The starting design was an antibody Fv set against a Bacillota acylphosphatase. Nothing was measured in the laboratory: structures and outcomes alike were computed.

Target: MKTYKLLARGRVQGVGFRYTCTSLAKKVNVFGSVKNLANGDVEIILQGEGNNREEFITQIKNNQVNSAAQVESLEVIDTYDAQEMNDFQIRY

Starting design: VH: QVQLVQSGAELKKPGSSVKVSCKASGYTFTSSVMNWVKQAPGQGLEWIGRISPYNGNTHYNQDFKDKATLTVDKSTNTAYMELSSLRSEDTAVYYCAREGVLYLADWGQGTLVTVSS VL: DIQMTQSPSTLSASVGDRVTITCKASENIYNDLSWYQQKPGKAPKLLIYGASTLQTGVPSRFSGSGSGTDFTLTISSLQPDDFATYYCGQSYNLSTTFGQGTKVEVK

Backbone model:
Amino acid sequence: MKTYKLLARGRVQGVGFRYTCTSLAKKVNVFGSVKNLANGDVEIILQGEGNNREEFITQIKNNQVNSAAQVESLEVIDTYDAQEMNDFQIRY
Amino acid sequence: QVQLVQSGAELKKPGSSVKVSCKASGYTFTSSVMNWVKQAPGQGLEWIGRISPYNGNTHYNQDFKDKATLTVDKSTNTAYMELSSLRSEDTAVYYCAREGVLYLADWGQGTLVTVSS
Amino acid sequence: DIQMTQSPSTLSASVGDRVTITCKASENIYNDLSWYQQKPGKAPKLLIYGASTLQTGVPSRFSGSGSGTDFTLTISSLQPDDFATYYCGQSYNLSTTFGQGTKVEVK
């Protein structure tokens, strides 16, 4: 299944951003995971149909949940084939 | 501004190879996947493959996996495509294109490769 | 691979005409379809992504519609700057594929 690796940069750690991603993923029906990186960035693994992926990416990229987070960029850093996922989890 | 600047036109003999460059500026080079596209004279667009500058992962169109080799140099923000064993049907304009989210948003100006005896 | 079929291959039109170009995918690609414009000697230019979203700076006379397998690019009132070749492209799977192109030329 085509899988997107996204990199979120900005004020994205320590502000509930990973939990925001899990809630949004459930709402728009996408799957994957979210993980804090040591450099302060957040890695998102994303699978889903095009409409649902677009909605997830748009809301995250545009800070539409009015949270303490401030996403300055959200970029696709890789795409690859992976096993189909059926949930969206925080990874450590 | 995002810019992709490609190397100049090449005139090559059959059996030789060519390496086309695509120098990126105006964004973080490792934050976007780079694609390569062929357009033969008077023809449409044909996808060659893609490379992630972040980790070096490649994916090729099956028709090009024995023809093209994609690499990156992170120190110069440059993507490369090498074409081997050139034949007359390899005559084309070759584009690099940066993959935005869901689409190819930014394109290089194209590099004409002409293969003639 | 997902095959993209454009129709028509060539279209003759006059300034002011409504132009409709179709693109059909061989399997469901949801809304993972983009439209590109290319003029001779120039790189393709993104017009529409996500089937219907206009790229910044693209005139509002361009519109896209469709989902699943059937997609349409419409130019509501053709302008002199719009004589070009148009391509659809899918990004649903890793193997990006394009339609064969539609040349819009002066009648």

Numbering is sequential along each chain; binder residues are marked heavy or light, and unmarked residues are the target's. The heavy chain's first two CDRs lay along the strand from E75 to T79, with heavy N55 and heavy N57 hydrogen-bonding to D78, while CDR-H3 rested on helix residues E54 and I57. Light N31 hydrogen-bonded to N51, light D32 formed a salt bridge with R53, and CDR-L3 gathered around K2.

Trial 1 made heavy T30I + light Y30V, where the threonine had grazed I77 and the tyrosine had rested on E49. The ranking hardly moved, and the starting design remained the running best. The isoleucine only brushed R9 and I77, and the valine E49 and G50; added packing by heavy L102 and light N31 may have offset the lost ring.

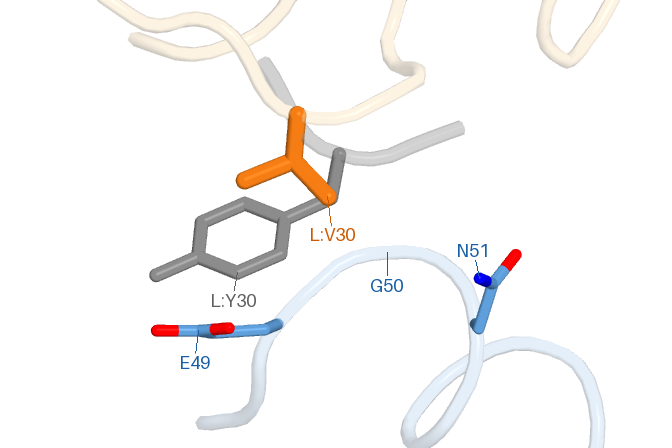
Light Y30V is shown near E49, G50 and N51, with the old side chain gray, the new one orange and target residues blue. The close-ups each come from a single predicted structure, whose polar contacts are dashed; the text follows the consensus of the predictions, so the two can differ.

Trial 2, heavy E99Y + light Y30K, replaced the same tyrosine and a glutamate at the fringe of K2 and T79. Predicted affinity decreased sharply. No reliable pose emerged, although removing an acid near K2 may have been costly.

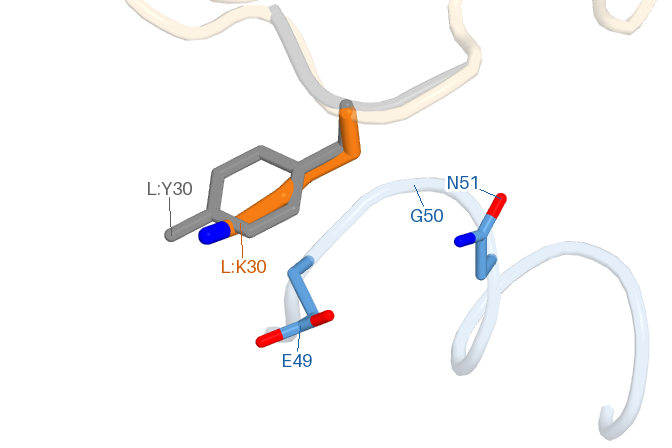
Light Y30K is overlaid on the earlier pose beside E49, G50 and N51.

In trial 3, light N31Q + light Y92Q lengthened the amide bonded to N51 and removed a ring that skimmed K2. The variant ranked lower. Its placement was uncertain, but glutamine may have been too long to preserve the N51 bonds.

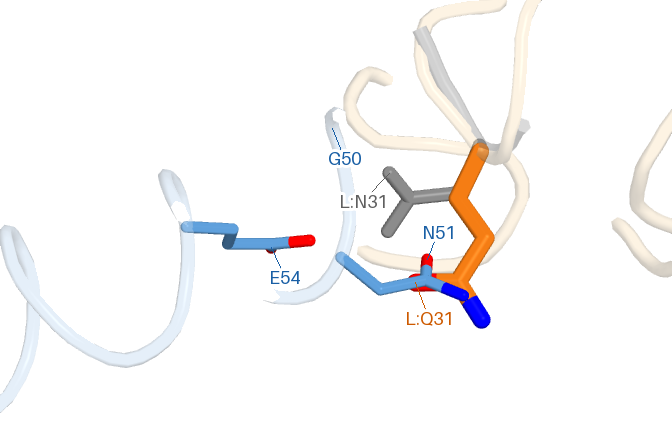
Light N31Q is overlaid on the earlier pose beside G50, N51 and E54.

Trial 4 introduced light T53N + light S91D. The threonine had lightly touched E54, and the serine's backbone had hydrogen-bonded to K2. Computed binding went up, making this the running best. Both contacts were unchanged and do not explain the gain, though attraction between the aspartate and K2 is plausible.

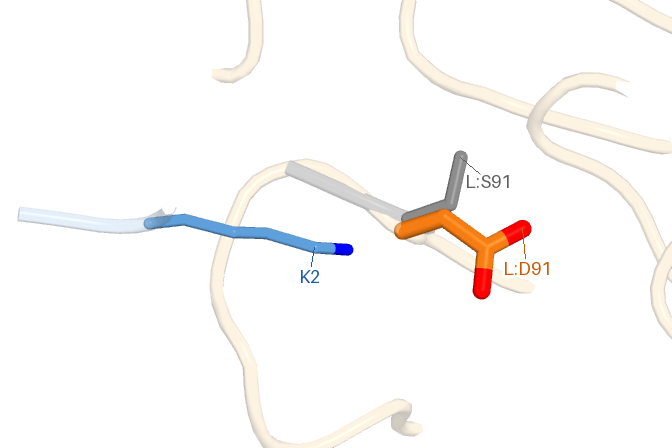
Light S91D is shown with K2.

Trial 5, heavy S32I + heavy Y54F, altered a serine grazing V76 and a tyrosine lying against I77. The modelled interface deteriorated greatly. With no dependable pose, the cost of the added bulk could not be separated from that of the lost hydroxyls.

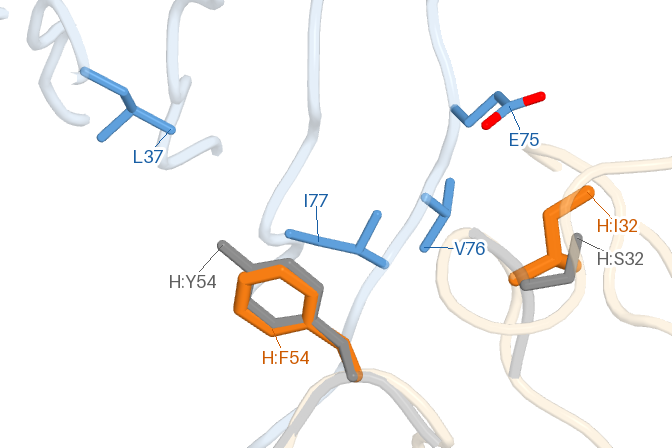
Heavy Y54F and heavy S32I are shown with L37, E75, V76 and I77.

Trial 6 combined heavy S31Y + heavy V33R + heavy V101W + light L94W. The old residues had contacted, respectively, R9 and E75; D78; I57; and K2, T79 and Y80. Predicted affinity was essentially unchanged, and the substitutions were not kept. Heavy W101 spread across L6, I57, K61 and L74 to V76, but the pose shifted and heavy S52 and heavy N55 lost contacts with D78. Broader packing apparently came at the expense of existing interactions.

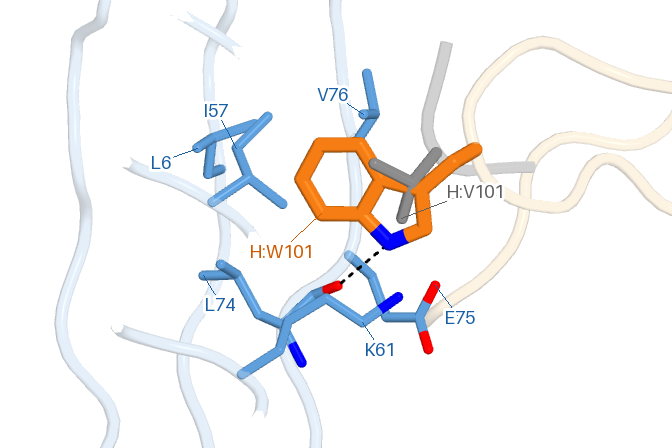
Heavy V101W is shown among L6, I57, K61 and L74 to V76.

Trial 7 made heavy G100Y + light G50Y + light Y92I + light N93D. Heavy G100 had brushed V76, light G50 had no stable contact, and the other two had skimmed K2. The design ranked far lower and could not be placed reliably. Perhaps one or both glycine sites lacked room for a ring.

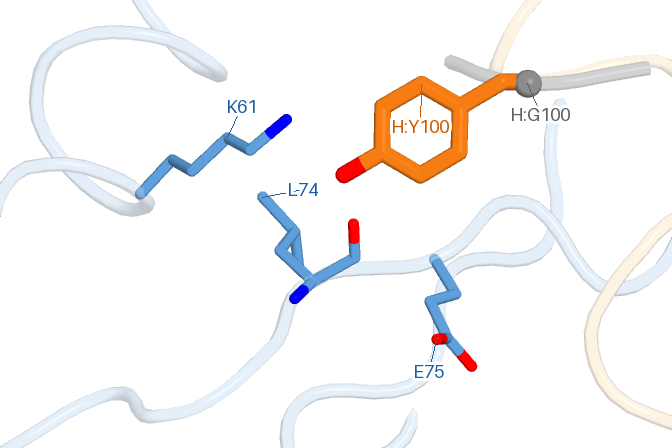
Heavy G100Y is overlaid on the earlier pose near K61, L74 and E75.

In trial 8, heavy V33Y + heavy L102I replaced a valine against D78 and a leucine by then only loosely touching E54 and I57. Computed binding went down steeply, leaving no trustworthy pose. Since arginine had been accommodated at heavy position 33, side-chain shape seemed a likelier cause than size alone.

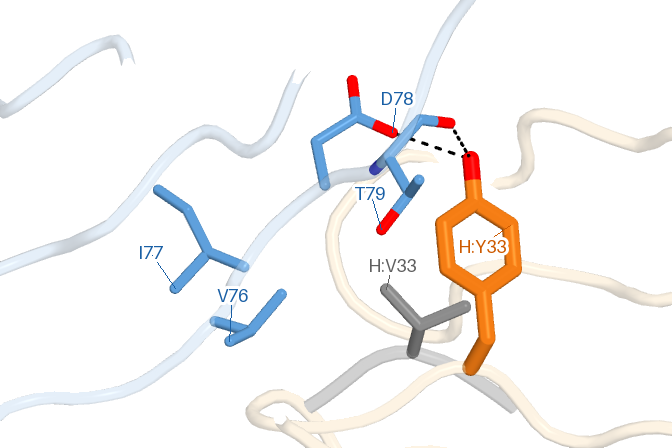
Heavy V33Y is shown beside V76 to T79.

Trial 9, heavy E99H + light D91K, removed an acid grazing T79 and another whose backbone bonded to K2. The pair was predicted to weaken binding severely. The pose was unresolved, but a lysine placed beside K2 would be expected to repel it.

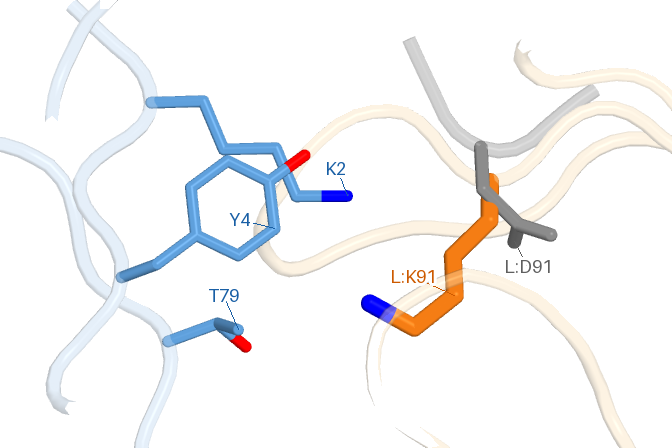
Light D91K is overlaid on the earlier pose near K2, Y4 and T79.

Trial 10 applied light N31T + light D32R to the partners of N51 and R53. Predicted affinity decreased. In a shifted pose, the threonine bonded to E49 instead, while the arginine reached M1 and the K2 backbone but lay close to R53. Trading a salt bridge for like charges probably contributed.

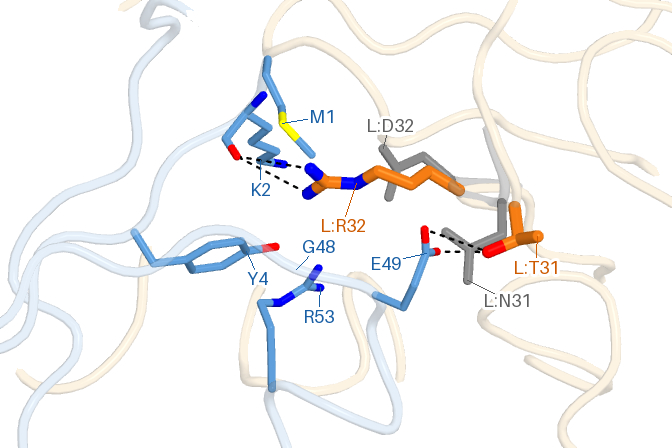
Light D32R and light N31T are shown near M1, K2, E49 and R53, with the old binder overlaid on the new pose.

Trial 11 made heavy S32V + light G50Y + light Y92V + light N93M, at positions with faint contacts to V76 or K2 or, for the glycine, no steady partner. The variant ranked far lower, with no credible pose to explain why. It shared light G50Y with trial 7, although neither trial isolated that substitution.

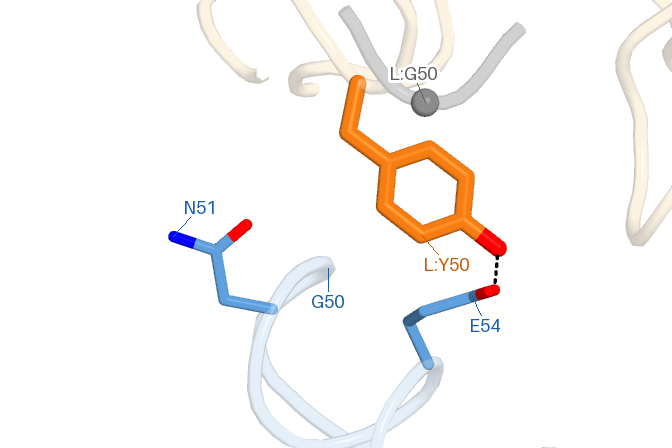
Light G50Y is shown with the target's G50, N51 and E54.

Trial 12 introduced heavy G100N + heavy V101I + heavy L102F + light S95D. The glycine had brushed V76, the valine had leaned on I57, the leucine had grazed E54 and I57, and the serine had no lasting contact. The modelled interface improved, and all four entered the running best. Heavy F102 nestled among Y4, R53, E54, I57 and V76, heavy I101 met V76, and heavy E99 gained a hydrogen bond to T79. The new asparagine and aspartate had no steady partners, so fuller hydrophobic packing between helix and sheet was the likeliest explanation.

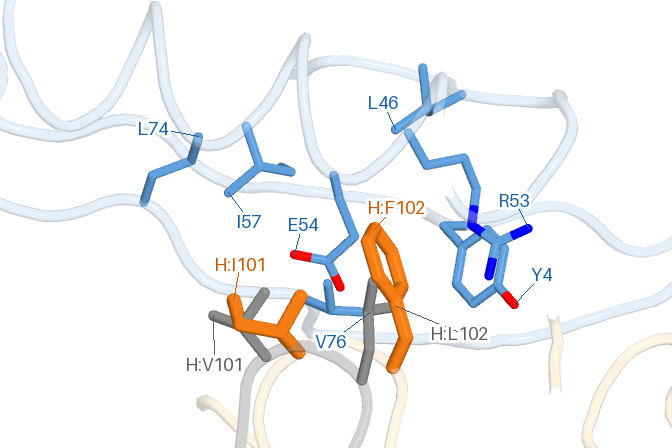
Heavy L102F and heavy V101I are shown with Y4, R53, E54, I57 and V76.

In trial 13, heavy N55S + heavy Y103G shortened a hydrogen-bond partner of D78 and removed a ring skirting G50, R53 and E54. Computed binding went down. The serine still bonded to D78, but heavy F102 lost its packing on Y4 and R53, and heavy E99 its bond to T79, suggesting that the tyrosine had braced CDR-H3.

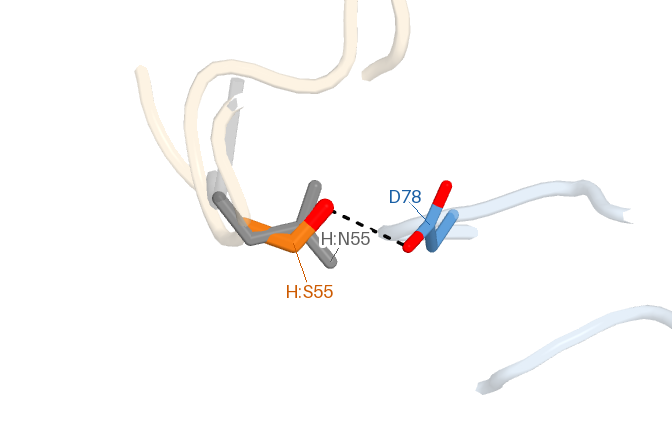
Heavy N55S is shown with D78.

Trial 14, heavy A105E + light T96D, changed two residues with no persistent target contact. Predicted affinity increased, and the variant became the running best. Neither acid engaged the target steadily, so the effect was presumably indirect, through charge or loop shape. Heavy S31 bonded to R9, heavy V33 met I77 and heavy N100 settled against E75, while CDR-H3 gave up its T79 bond and some packing on Y4 and V76.

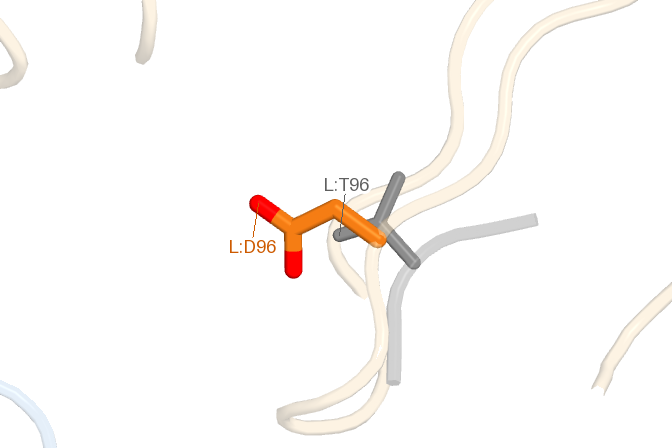
Light T96D is shown with no target residue near enough to draw.

Trial 15 made heavy S52N + heavy N100R + light N31R + light D91E. The old residues had hydrogen-bonded, respectively, to I77; E75 and V76; N51 and E54; and K2. The modelled interface deteriorated markedly. Heavy R100 lacked the E75 bond and approached the like-charged K61, while heavy N52 bonded to D78 as heavy N55 and heavy N57 let go. Light R31 held only N51, and light E91 kept its backbone bond to K2. Repulsion and disrupted hydrogen bonding may both have mattered.

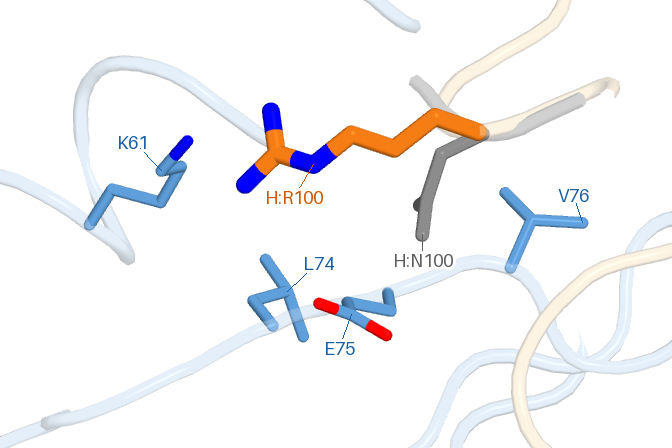
Heavy N100R is shown with K61, L74, E75 and V76.

The best design overall came from trial 14, ranking far higher than the start with a confidently predicted interface. It carried heavy G100N + heavy V101I + heavy L102F + heavy A105E + light T53N + light S91D + light S95D + light T96D.

Final design: VH: QVQLVQSGAELKKPGSSVKVSCKASGYTFTSSVMNWVKQAPGQGLEWIGRISPYNGNTHYNQDFKDKATLTVDKSTNTAYMELSSLRSEDTAVYYCARENIFYLEDWGQGTLVTVSS VL: DIQMTQSPSTLSASVGDRVTITCKASENIYNDLSWYQQKPGKAPKLLIYGASNLQTGVPSRFSGSGSGTDFTLTISSLQPDDFATYYCGQDYNLDDTFGQGTKVEVK

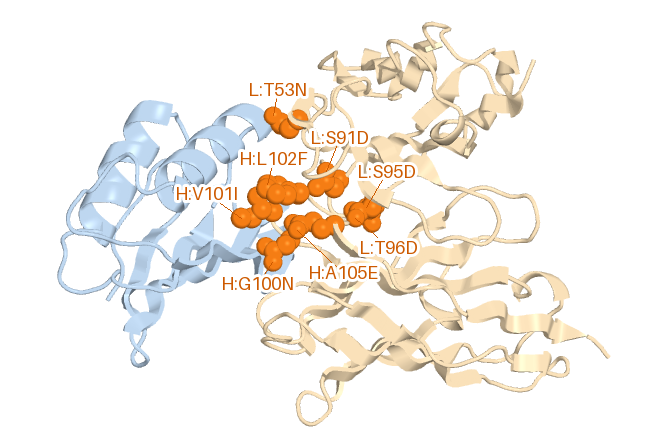
The final complex is shown with the target pale blue, the binder pale orange and substituted side chains as orange spheres.

Against this target, the predictions favored compact polar side chains along the strand: heavy S31 and heavy N100 at E75, and heavy S52, heavy N55 and heavy N57 around D78. Heavy V33 and heavy Y54 supplied packing at I77, heavy I101 at I57 and K61, and light L94 at K2 and T79 to D81. Heavy F102 arrived with a gain, although its packing did not persist in the final interface. On the light chain, the predictions favored a short amide at position 31 for N51, an acid at 32 for R53, and an acidic CDR-L3 near K2. They disfavored variants that put positive charge beside K2, R53 or K61, placed tyrosine at heavy 33, heavy 100 or light 50, or replaced lightly contacting residues such as heavy S32, heavy E99, heavy Y103 and light Y92. Because substitutions always came in groups, each single-position preference remains an inference.